# Side-chain replacements in a minibinder against a bacterial Bro-N domain-containing protein

Target, a Bro-N domain-containing protein: MDTHLAVFEGKQIRKLMHHGEWWFSVTDICTVLTESPDGGAYWRKLKQRLLEEGSQVVTFCHGLKLEASDGKKYETDCANTEGVFRIIQSIP

Starting binder, 88 residues: NEEEKEKKKKRILKKFKLKLVLGLSARVDNFPEKVEEIKEEKKKKGKELDEEDYKKIGSDYKDMISSSENVVKELISEFIKQIEEVDQ

Structure prediction before any mutation:
């Protein structure tokens, strides 16, 4: 499974082909939308809030291994298009 | 105030552009992977693509185009509605 990149406004969003469709890094999406240097921390807080509210958005996320800047692969929450649209809508 | 409305509209536009980029990426980039799979299966059998393979590829291409059109229409409709709500 090779990590690929989408580009938005000069920033990179990791993606990979999984079960016949593209899945995107949720933390990279958070970084791009909030301009926060720590999209992982942002996602953890948002994920907690969504779960407490009973939202089904988190059910679209799967932990998939993506390559990080150090060249190693780490399990990272990813979502397909349907999940990505819901997550983007959930960010203020 | 008008400054806060403009800020909200910029936020809505950024989300729309991101959804468009990722939604199209998922559809357009998926098609070459499917075509490569067909080519690799034929190569393993010592065969080249035949007429039925090309018809299948063409049909999948039309499906990808139709799916991309639908998501663009849905995102545009959502974008317009959200912009109008800010002006309320």
């Amino acid at each position: 499974m090779d990590t690929h990149l989408a580009v938005f406004e000069g920033k990179q969003i990791r993606k990979l082909m999984h079960h016949g469709e593209w899945w995107f890094s949720v933390t990279d999406i958070c970084t791009v939308l909030t301009e926060s240097p720590d999209g992982g921390a942002y996602w953890r807080k948002l994920k907690q809030r969504l779960l407490e509210e009973g939202s089904q958005v988190v059910t679209f996320c799967h932990g998939l291994k993506l390559e990080a800047s150090d060249g190693k692969k780490y399990e990272t929450d990813c979502a397909n298009t349907e999940g990505v649209f819901r997550i983007i809508q959930s960010i203020p | 105030n008008e400054e806060e409305k403009e800020k909200k509209k910029k936020r809505i536009l950024k989300k729309f552009k991101l959804k468009l980029v990722l939604g199209l990426s998922a559809r357009v980039d998926n098609f070459p992977e499917k075509v490569e799979e067909i080519k690799e299966e034929k190569k393993k059998k010592g065969k080249e693509l035949d007429e039925e393979d090309y018809k299948k590829i063409g049909s999948d291409y039309k499906d990808m185009i139709s799916s991309s059109e639908n998501v663009v229409k849905e995102l545009i409709s959502e974008f317009i509605k959200q912009i109008e709500e800010v002006d309320q």

The target site combined strand residues, including Phe8, Ile13, Lys15, Met17, Trp22 and Phe24, with helical residues, including Ile29, Leu33, Val84, Phe85, Ile88 and Gln89. The binder laid its first helix across this largely hydrophobic surface, while its second helix reached Phe85 and Gln89.

All structures and binding effects described here come from prediction, not measurement. Each mutant was built on and compared with the reference, the best design up to that point.

## Mutant 1

The short version for Lys14Phe with Asp29Lys: likely much worse binding. No reliable pose emerged. Binder Lys14 had formed a salt bridge with target Glu35, and binder Asp29 with target Lys15. Neither replacement could preserve its pairing, and Lys29 would probably have faced a like charge.

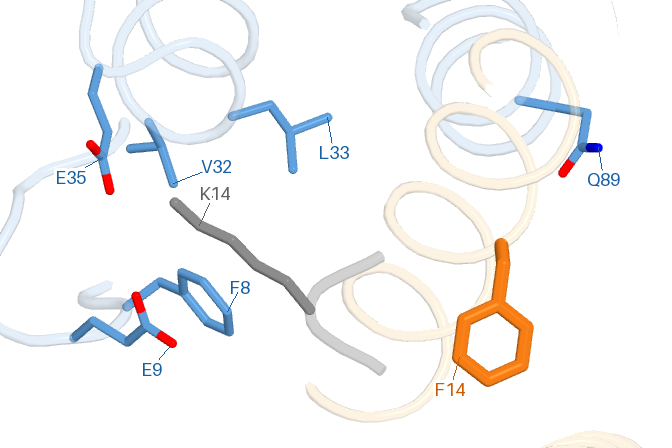
Lys14Phe laid onto the reference pose near target Phe8, Leu33 and Glu35, with the old side chain gray, the new one orange and target residues blue. Here and below, any dashes link polar atoms that lie close in one sampled model; some don't hold up in repeat predictions, and the text doesn't count them.

## Mutant 2

Introducing Val71Ala and Glu78Ile decreased the binder's predicted affinity. On the second helix, Val71 had rested against target Phe85, which alanine seemed too short to reach. Glu78 had only grazed target Gln89, and isoleucine found no lasting partner.

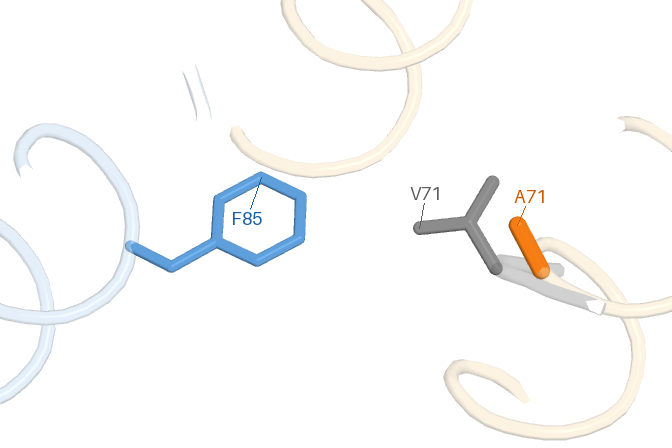
Val71Ala beside target Phe85.

## Mutant 3

With Ala26Glu and Glu78Lys, the binder was predicted to hold the target far less firmly, and it could not be placed with confidence. Ala26 had lain against target Phe24, plausibly a poor place for a carboxylate, although the charge reversal at the peripheral binder position 78 may have contributed.

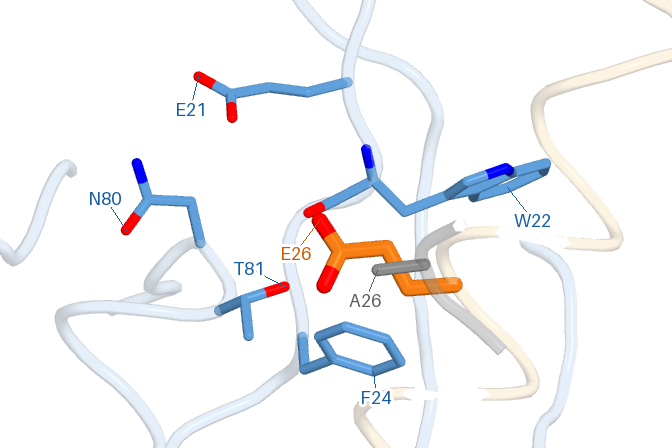
Ala26Glu laid onto the reference pose near target Glu21, Trp22 and Phe24.

## Mutant 4

According to the prediction, the Leu22Met and Gln82Lys mutant bound much worse than the reference. Leu22 had sat among target Ile13, Phe24, Ile29 and Val84; methionine kept all but Ile29, perhaps fitting less snugly without leucine's branch. Binder position 82 also lost its hydrogen bond to target Gln89. New contacts with target Leu33 evidently did not compensate.

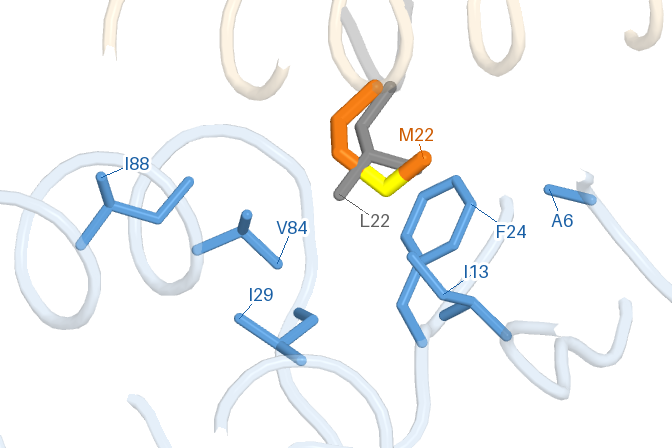
Leu22Met among target Ile13, Phe24, Ile29 and Val84.

## Mutant 5

Here Lys15Ile with Leu22Gln sharply lowered predicted binding, leaving no dependable pose. Binder Lys15 had touched target Ile88 and hydrogen-bonded to the Ile91 backbone, a bond that an isoleucine side chain cannot make. Glutamine at 22 would have put a polar amide into a hydrophobic pocket, which is usually costly.

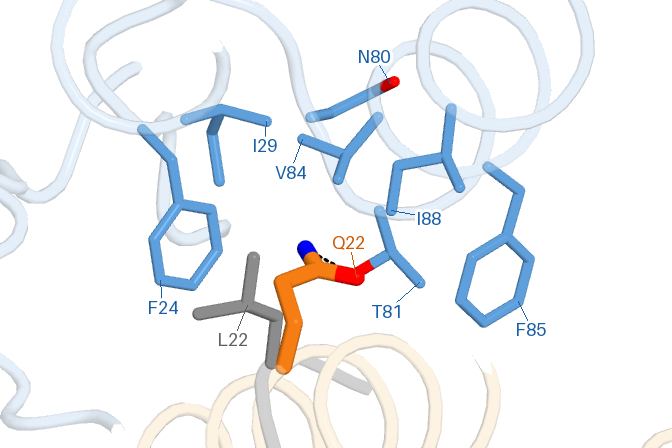
Leu22Gln near target Phe24, Ile29 and Val84.

## Mutant 6

Introduced together, Lys15Tyr and Leu18Trp severely compromised the predicted affinity. Again the pose was uncertain. Leu18 had fitted between target Phe8, Leu33 and Ile88, where an indole may simply have been too large. Tyrosine added further bulk one helical turn away.

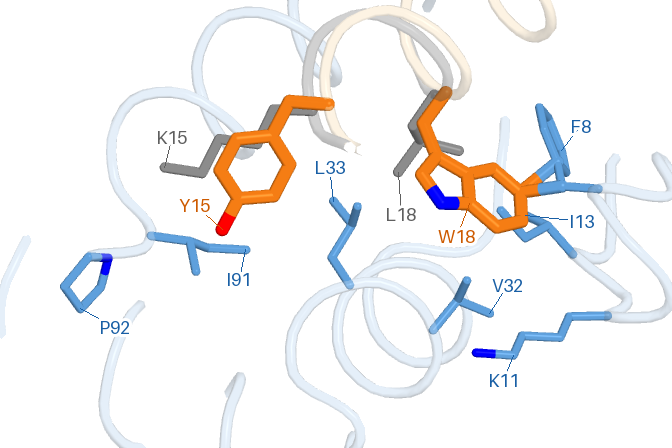
Leu18Trp and Lys15Tyr near target Phe8, Leu33 and Ile91.

## Mutant 7

For Ala26Ile with Asn30Asp, the likely result was worse binding. Isoleucine extended alanine's contact with target Phe24 to Trp22 and Thr81, and Asp30 hydrogen-bonded to Trp22, which asparagine had only brushed. However, binder Arg11 lost its bond to the target Leu33 backbone, and binder Glu33 left target Met17. The larger residue at 26 may have displaced the helix.

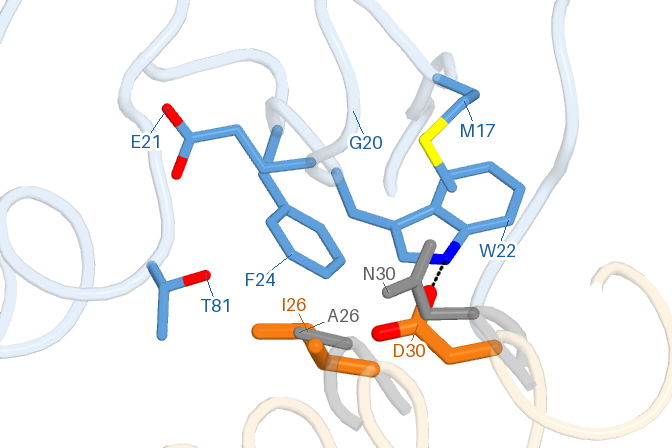
Ala26Ile and Asn30Asp near target Met17, Trp22, Phe24 and Thr81.

## Mutant 8

Introducing Lys15Tyr and Lys17Tyr reduced the computed affinity. Tyr15 kept lysine's contacts with target Ile88 and the Ile91 backbone and added packing on Leu33 and Ile91, while Tyr17 stayed against target Phe8. Elsewhere, binder Arg11 lost its bonds to the target backbone and binder Leu22 left target Val84. These small shifts offered no clear explanation.

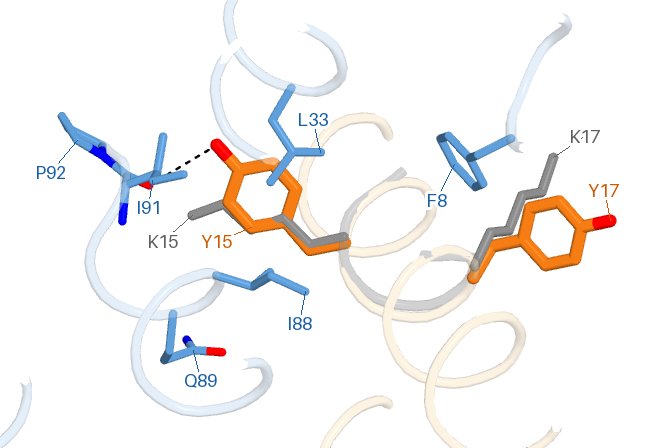
Lys15Tyr and Lys17Tyr near target Phe8, Leu33, Ile88 and Ile91.

## Mutant 9

With Lys17Leu and Lys19Leu, the modelled binder held the target much less firmly. Leu17 remained on target Phe8. Leu19 kept lysine's packing on target Phe85 and Ile88 and added Val84, but gave up the hydrogen bond to Gln89. Binder Arg11 again lost its backbone bonds. Extra hydrophobicity was apparently not enough.

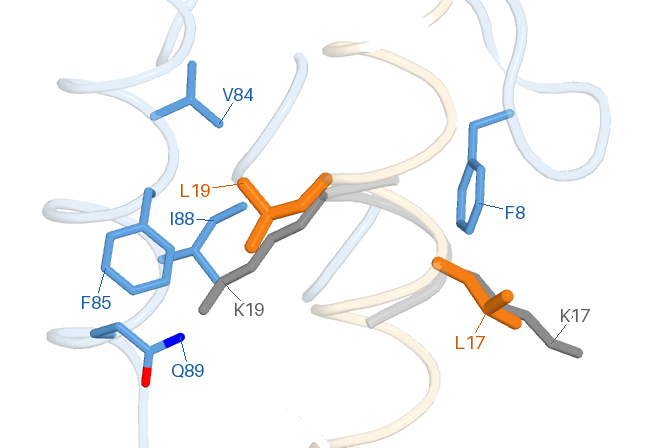
Lys19Leu and Lys17Leu near target Phe8, Val84, Phe85, Ile88 and Gln89.

## Mutant 10

The Lys17Arg and Glu33Ser mutant was predicted to bind worse than the reference. Arginine retained the contact with target Phe8 and gained a salt bridge to Glu9, but serine lost glutamate's packing on target Met17. An exposed salt bridge competes with water and may have been worth less than that packing.

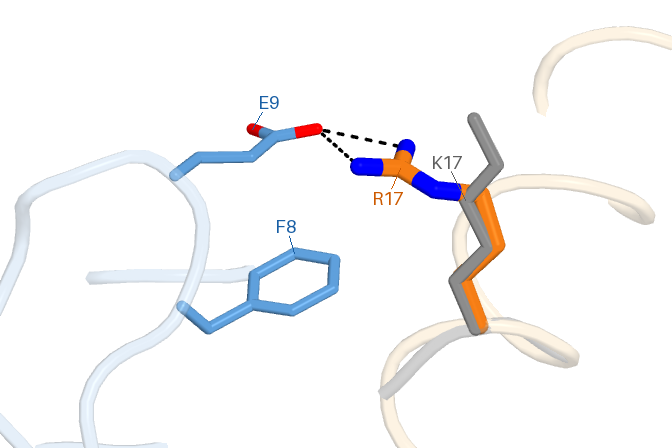
Lys17Arg beside target Phe8 and Glu9.

## Mutant 11

Here Lys19Ile with Arg27Gly greatly lowered computed binding. Isoleucine stayed on target Phe85 and Ile88 but lost Gln89, and binder Val71 came away from Phe85. Arg27 had scarcely met target Thr81, so any cost of glycine more probably came from loosening the helix.

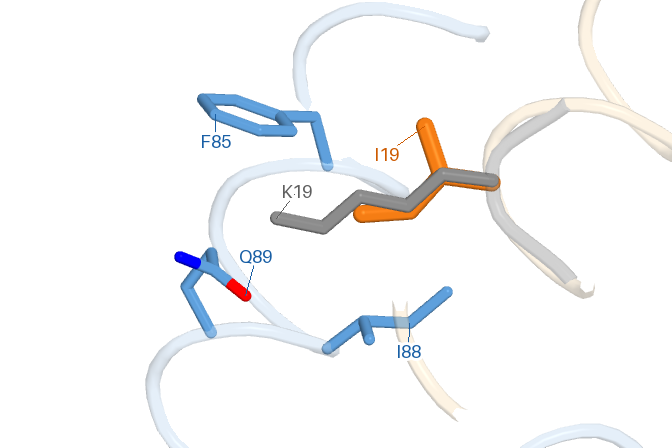
Lys19Ile beside target Phe85, Ile88 and Gln89.

## Mutant 12

Introduced into the binder, Ala26Lys and Leu75Val gave a badly compromised predicted affinity. Lys26 traded packing on target Phe24 for a salt bridge with Glu21, while Val75 still touched target Phe85. Binder Leu22 lost target Ile13 and binder Lys19 lost target Gln89, suggesting a less well seated helix.

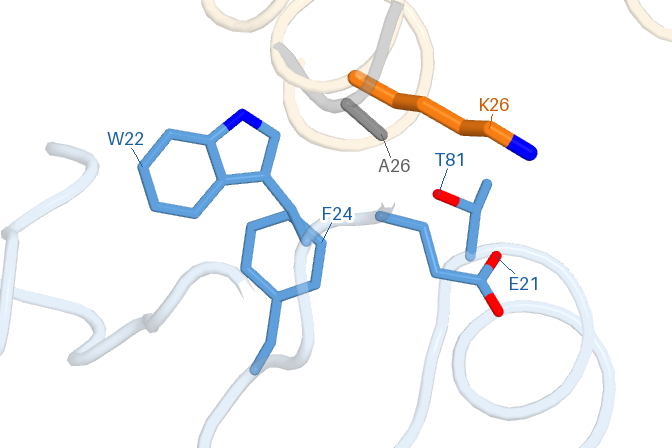
Ala26Lys near target Glu21, Trp22 and Phe24.

## Mutant 13

In short, Lys19Ile with Glu33Ala likely meant worse binding. Once more, Ile19 kept target Phe85 and Ile88 but not Gln89, and binder Val71 left Phe85. Alanine at 33, like serine, fell short of target Met17. Binder Phe16 now reached target Gln89, and binder Ala26 and Asn30 engaged target Trp22, apparently without making up the difference.

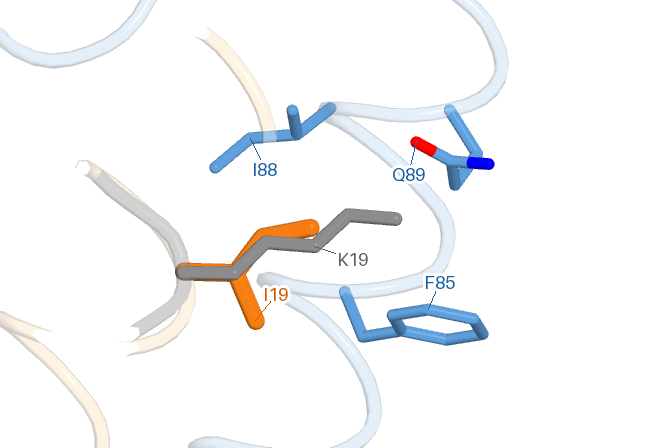
Lys19Ile with target Phe85, Ile88 and Gln89.

## Mutant 14

Introducing Ala26Trp and Asp29Val greatly decreased the expected affinity. Trp26 left target Phe24 for Glu21, Trp22 and Thr81. Val29 still touched target Trp22 but could not form the salt bridge with target Lys15, which also lost its hydrogen bond from binder Ser25. That lysine was thus deprived of its polar partners on the binder.

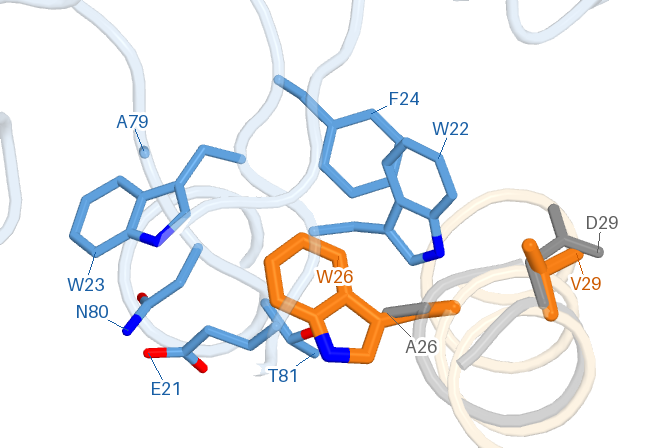
Ala26Trp and Asp29Val near target Glu21, Trp22, Phe24 and Thr81.

## Mutant 15

With Lys19Met and Glu33Tyr, the binder was predicted to hold the target more firmly, and this mutant became the reference. Methionine kept target Phe85 and Ile88 and replaced the hydrogen bond to Gln89 with packing, though binder Leu22 left target Val84. Long and unbranched like lysine, methionine may have suited this spot by offering similar reach without a charge. Tyr33 stayed on target Met17, where an aromatic ring is a natural partner for sulfur. Either replacement could have supplied the gain.

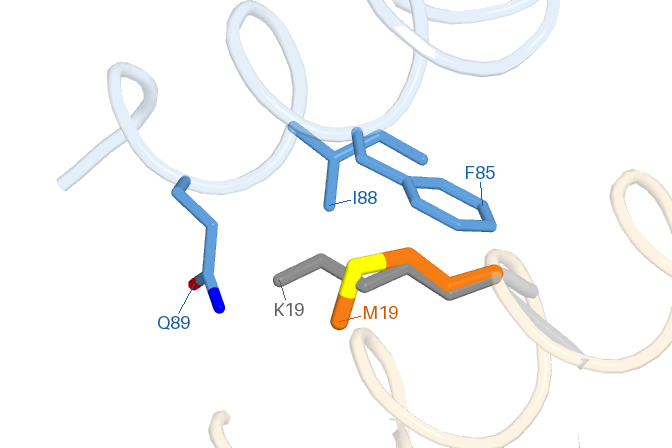
Lys19Met beside target Phe85, Ile88 and Gln89.

## Mutant 16

By the prediction, the Met19Ile and Asn30His mutant bound worse than the new reference. His30, like asparagine, only skimmed target Met17, Gly20 and Trp22. Ile19 lost target Gln89, and binder Val71 lost target Phe85, as in every Ile19 mutant. This pointed to the shorter, β-branched side chain as the likelier cause.

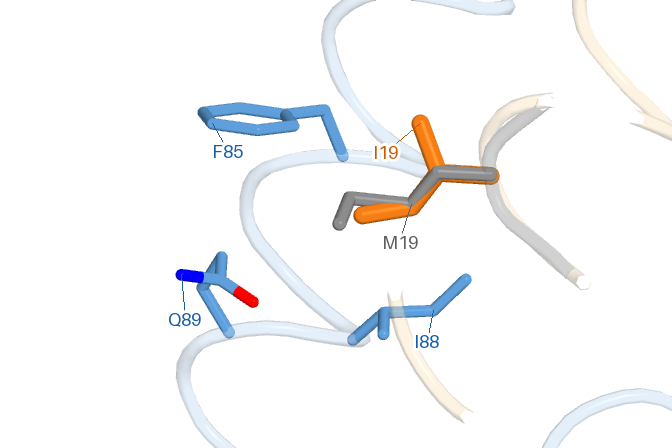
Met19Ile beside target Phe85, Ile88 and Gln89.

## Mutant 17

Here Arg27Asn with Asp29Trp lowered predicted binding. Asn27 gave up a marginal contact with target Thr81. Trp29 packed on target Trp22, as aspartate had, but forfeited the salt bridge to target Lys15, and binder Val71 left target Phe85. Aromatic surface seemed a poor substitute for the charge.

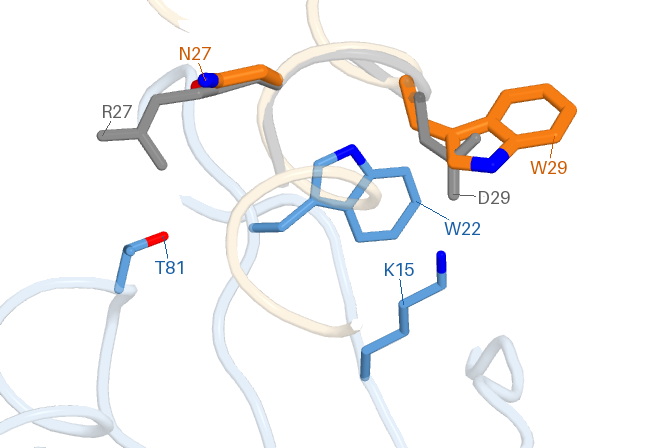
Asp29Trp and Arg27Asn near target Lys15, Trp22 and Thr81.

## Mutant 18

Together, Lys15Ile and Ala26Gln left the predicted affinity heavily compromised. Ile15 kept target Ile88 but lost Leu33 and the bond to the Ile91 backbone. Gln26 hydrogen-bonded to target Thr81 and the Trp22 backbone, yet left Phe24. Binder Leu18 and Met19 both lost target Ile88, so the new bonds may have come at the expense of central packing.

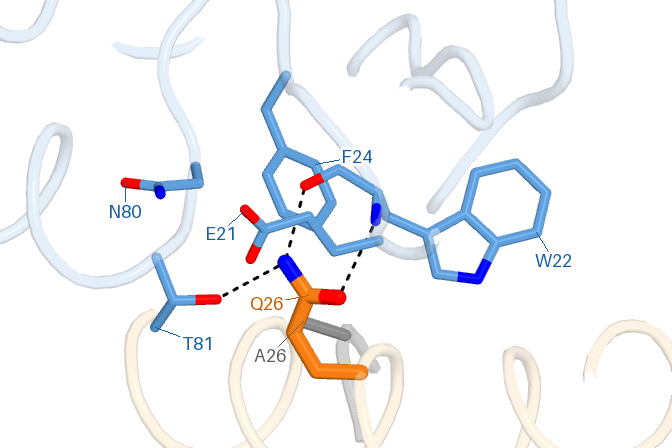
Ala26Gln near target Trp22, Phe24 and Thr81.

## Mutant 19

The short version for Ser25Asp with Val71Leu: likely better binding, and both were carried forward. Asp25 turned serine's hydrogen bond to target Lys15 into a salt bridge, joining binder Asp29 at that charge. The longer Leu71 stayed on target Phe85, while binder Leu75 lost that contact and binder Arg11 lost its backbone bonds. Closer charge complementarity or better cover of Phe85 could each explain the gain.

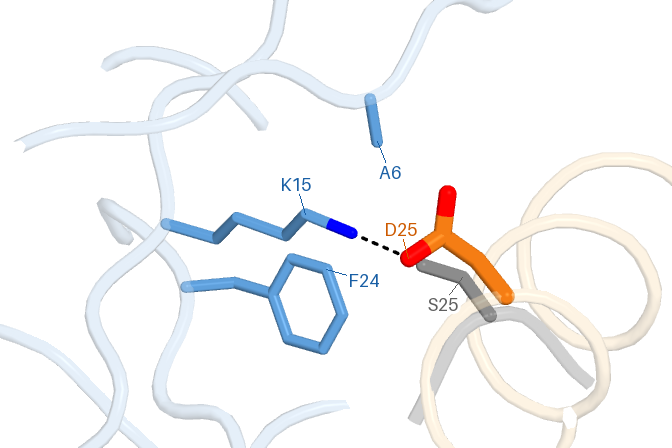
Ser25Asp near target Ala6, Lys15 and Phe24.

## The final design

Mutant 19 was the best overall, carrying Lys19Met, Ser25Asp, Glu33Tyr and Val71Leu. Its interface was modelled with confidence, and its predicted binding was far better than that of the starting binder.

Final sequence: NEEEKEKKKKRILKKFKLMLVLGLDARVDNFPYKVEEIKEEKKKKGKELDEEDYKKIGSDYKDMISSSENLVKELISEFIKQIEEVDQ

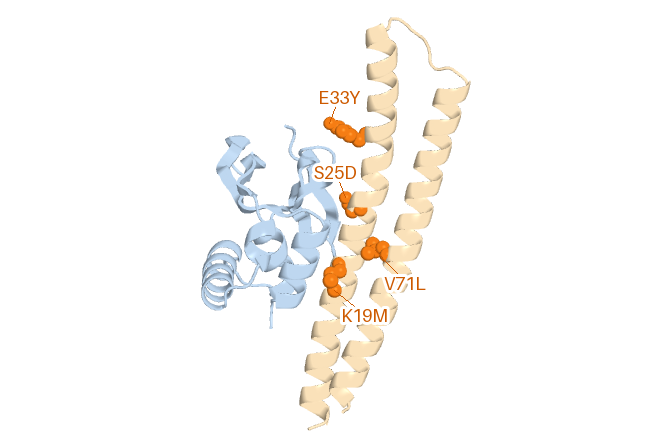
The whole final complex, with the target pale blue, the binder pale orange and the side chains that differ from the start as orange spheres.

## What the target wants

Because replacements came in pairs, preferences at single positions remain inferences. The predictions favor a closely fitted hydrophobic core: binder Leu18 against target Phe8, Leu33 and Ile88, binder Leu22 against target Ile13, Phe24 and Ile29, and a small Ala26 against target Phe24. Binder Lys17 and Val21 also cover target Phe8.

Around that core, they favor a long, unbranched Met19 spanning target Phe85, Ile88 and Gln89, a leucine at binder position 71 on Phe85, and a large residue such as Tyr33 on target Met17. They also favor matched polar groups: binder Asp25 and Asp29 at target Lys15, binder Lys14 at target Glu35, and binder Lys15 at the target Ile91 backbone. The backbone bonds from binder Arg11 appeared dispensable.

The predictions argue against enlarging binder positions 18 or 26, making 22 polar, branching 19, trimming 33 or 71 to a small side chain, and removing the acid at 29. Added contacts often accompanied weaker predicted binding, so a new contact is best judged by what it displaces.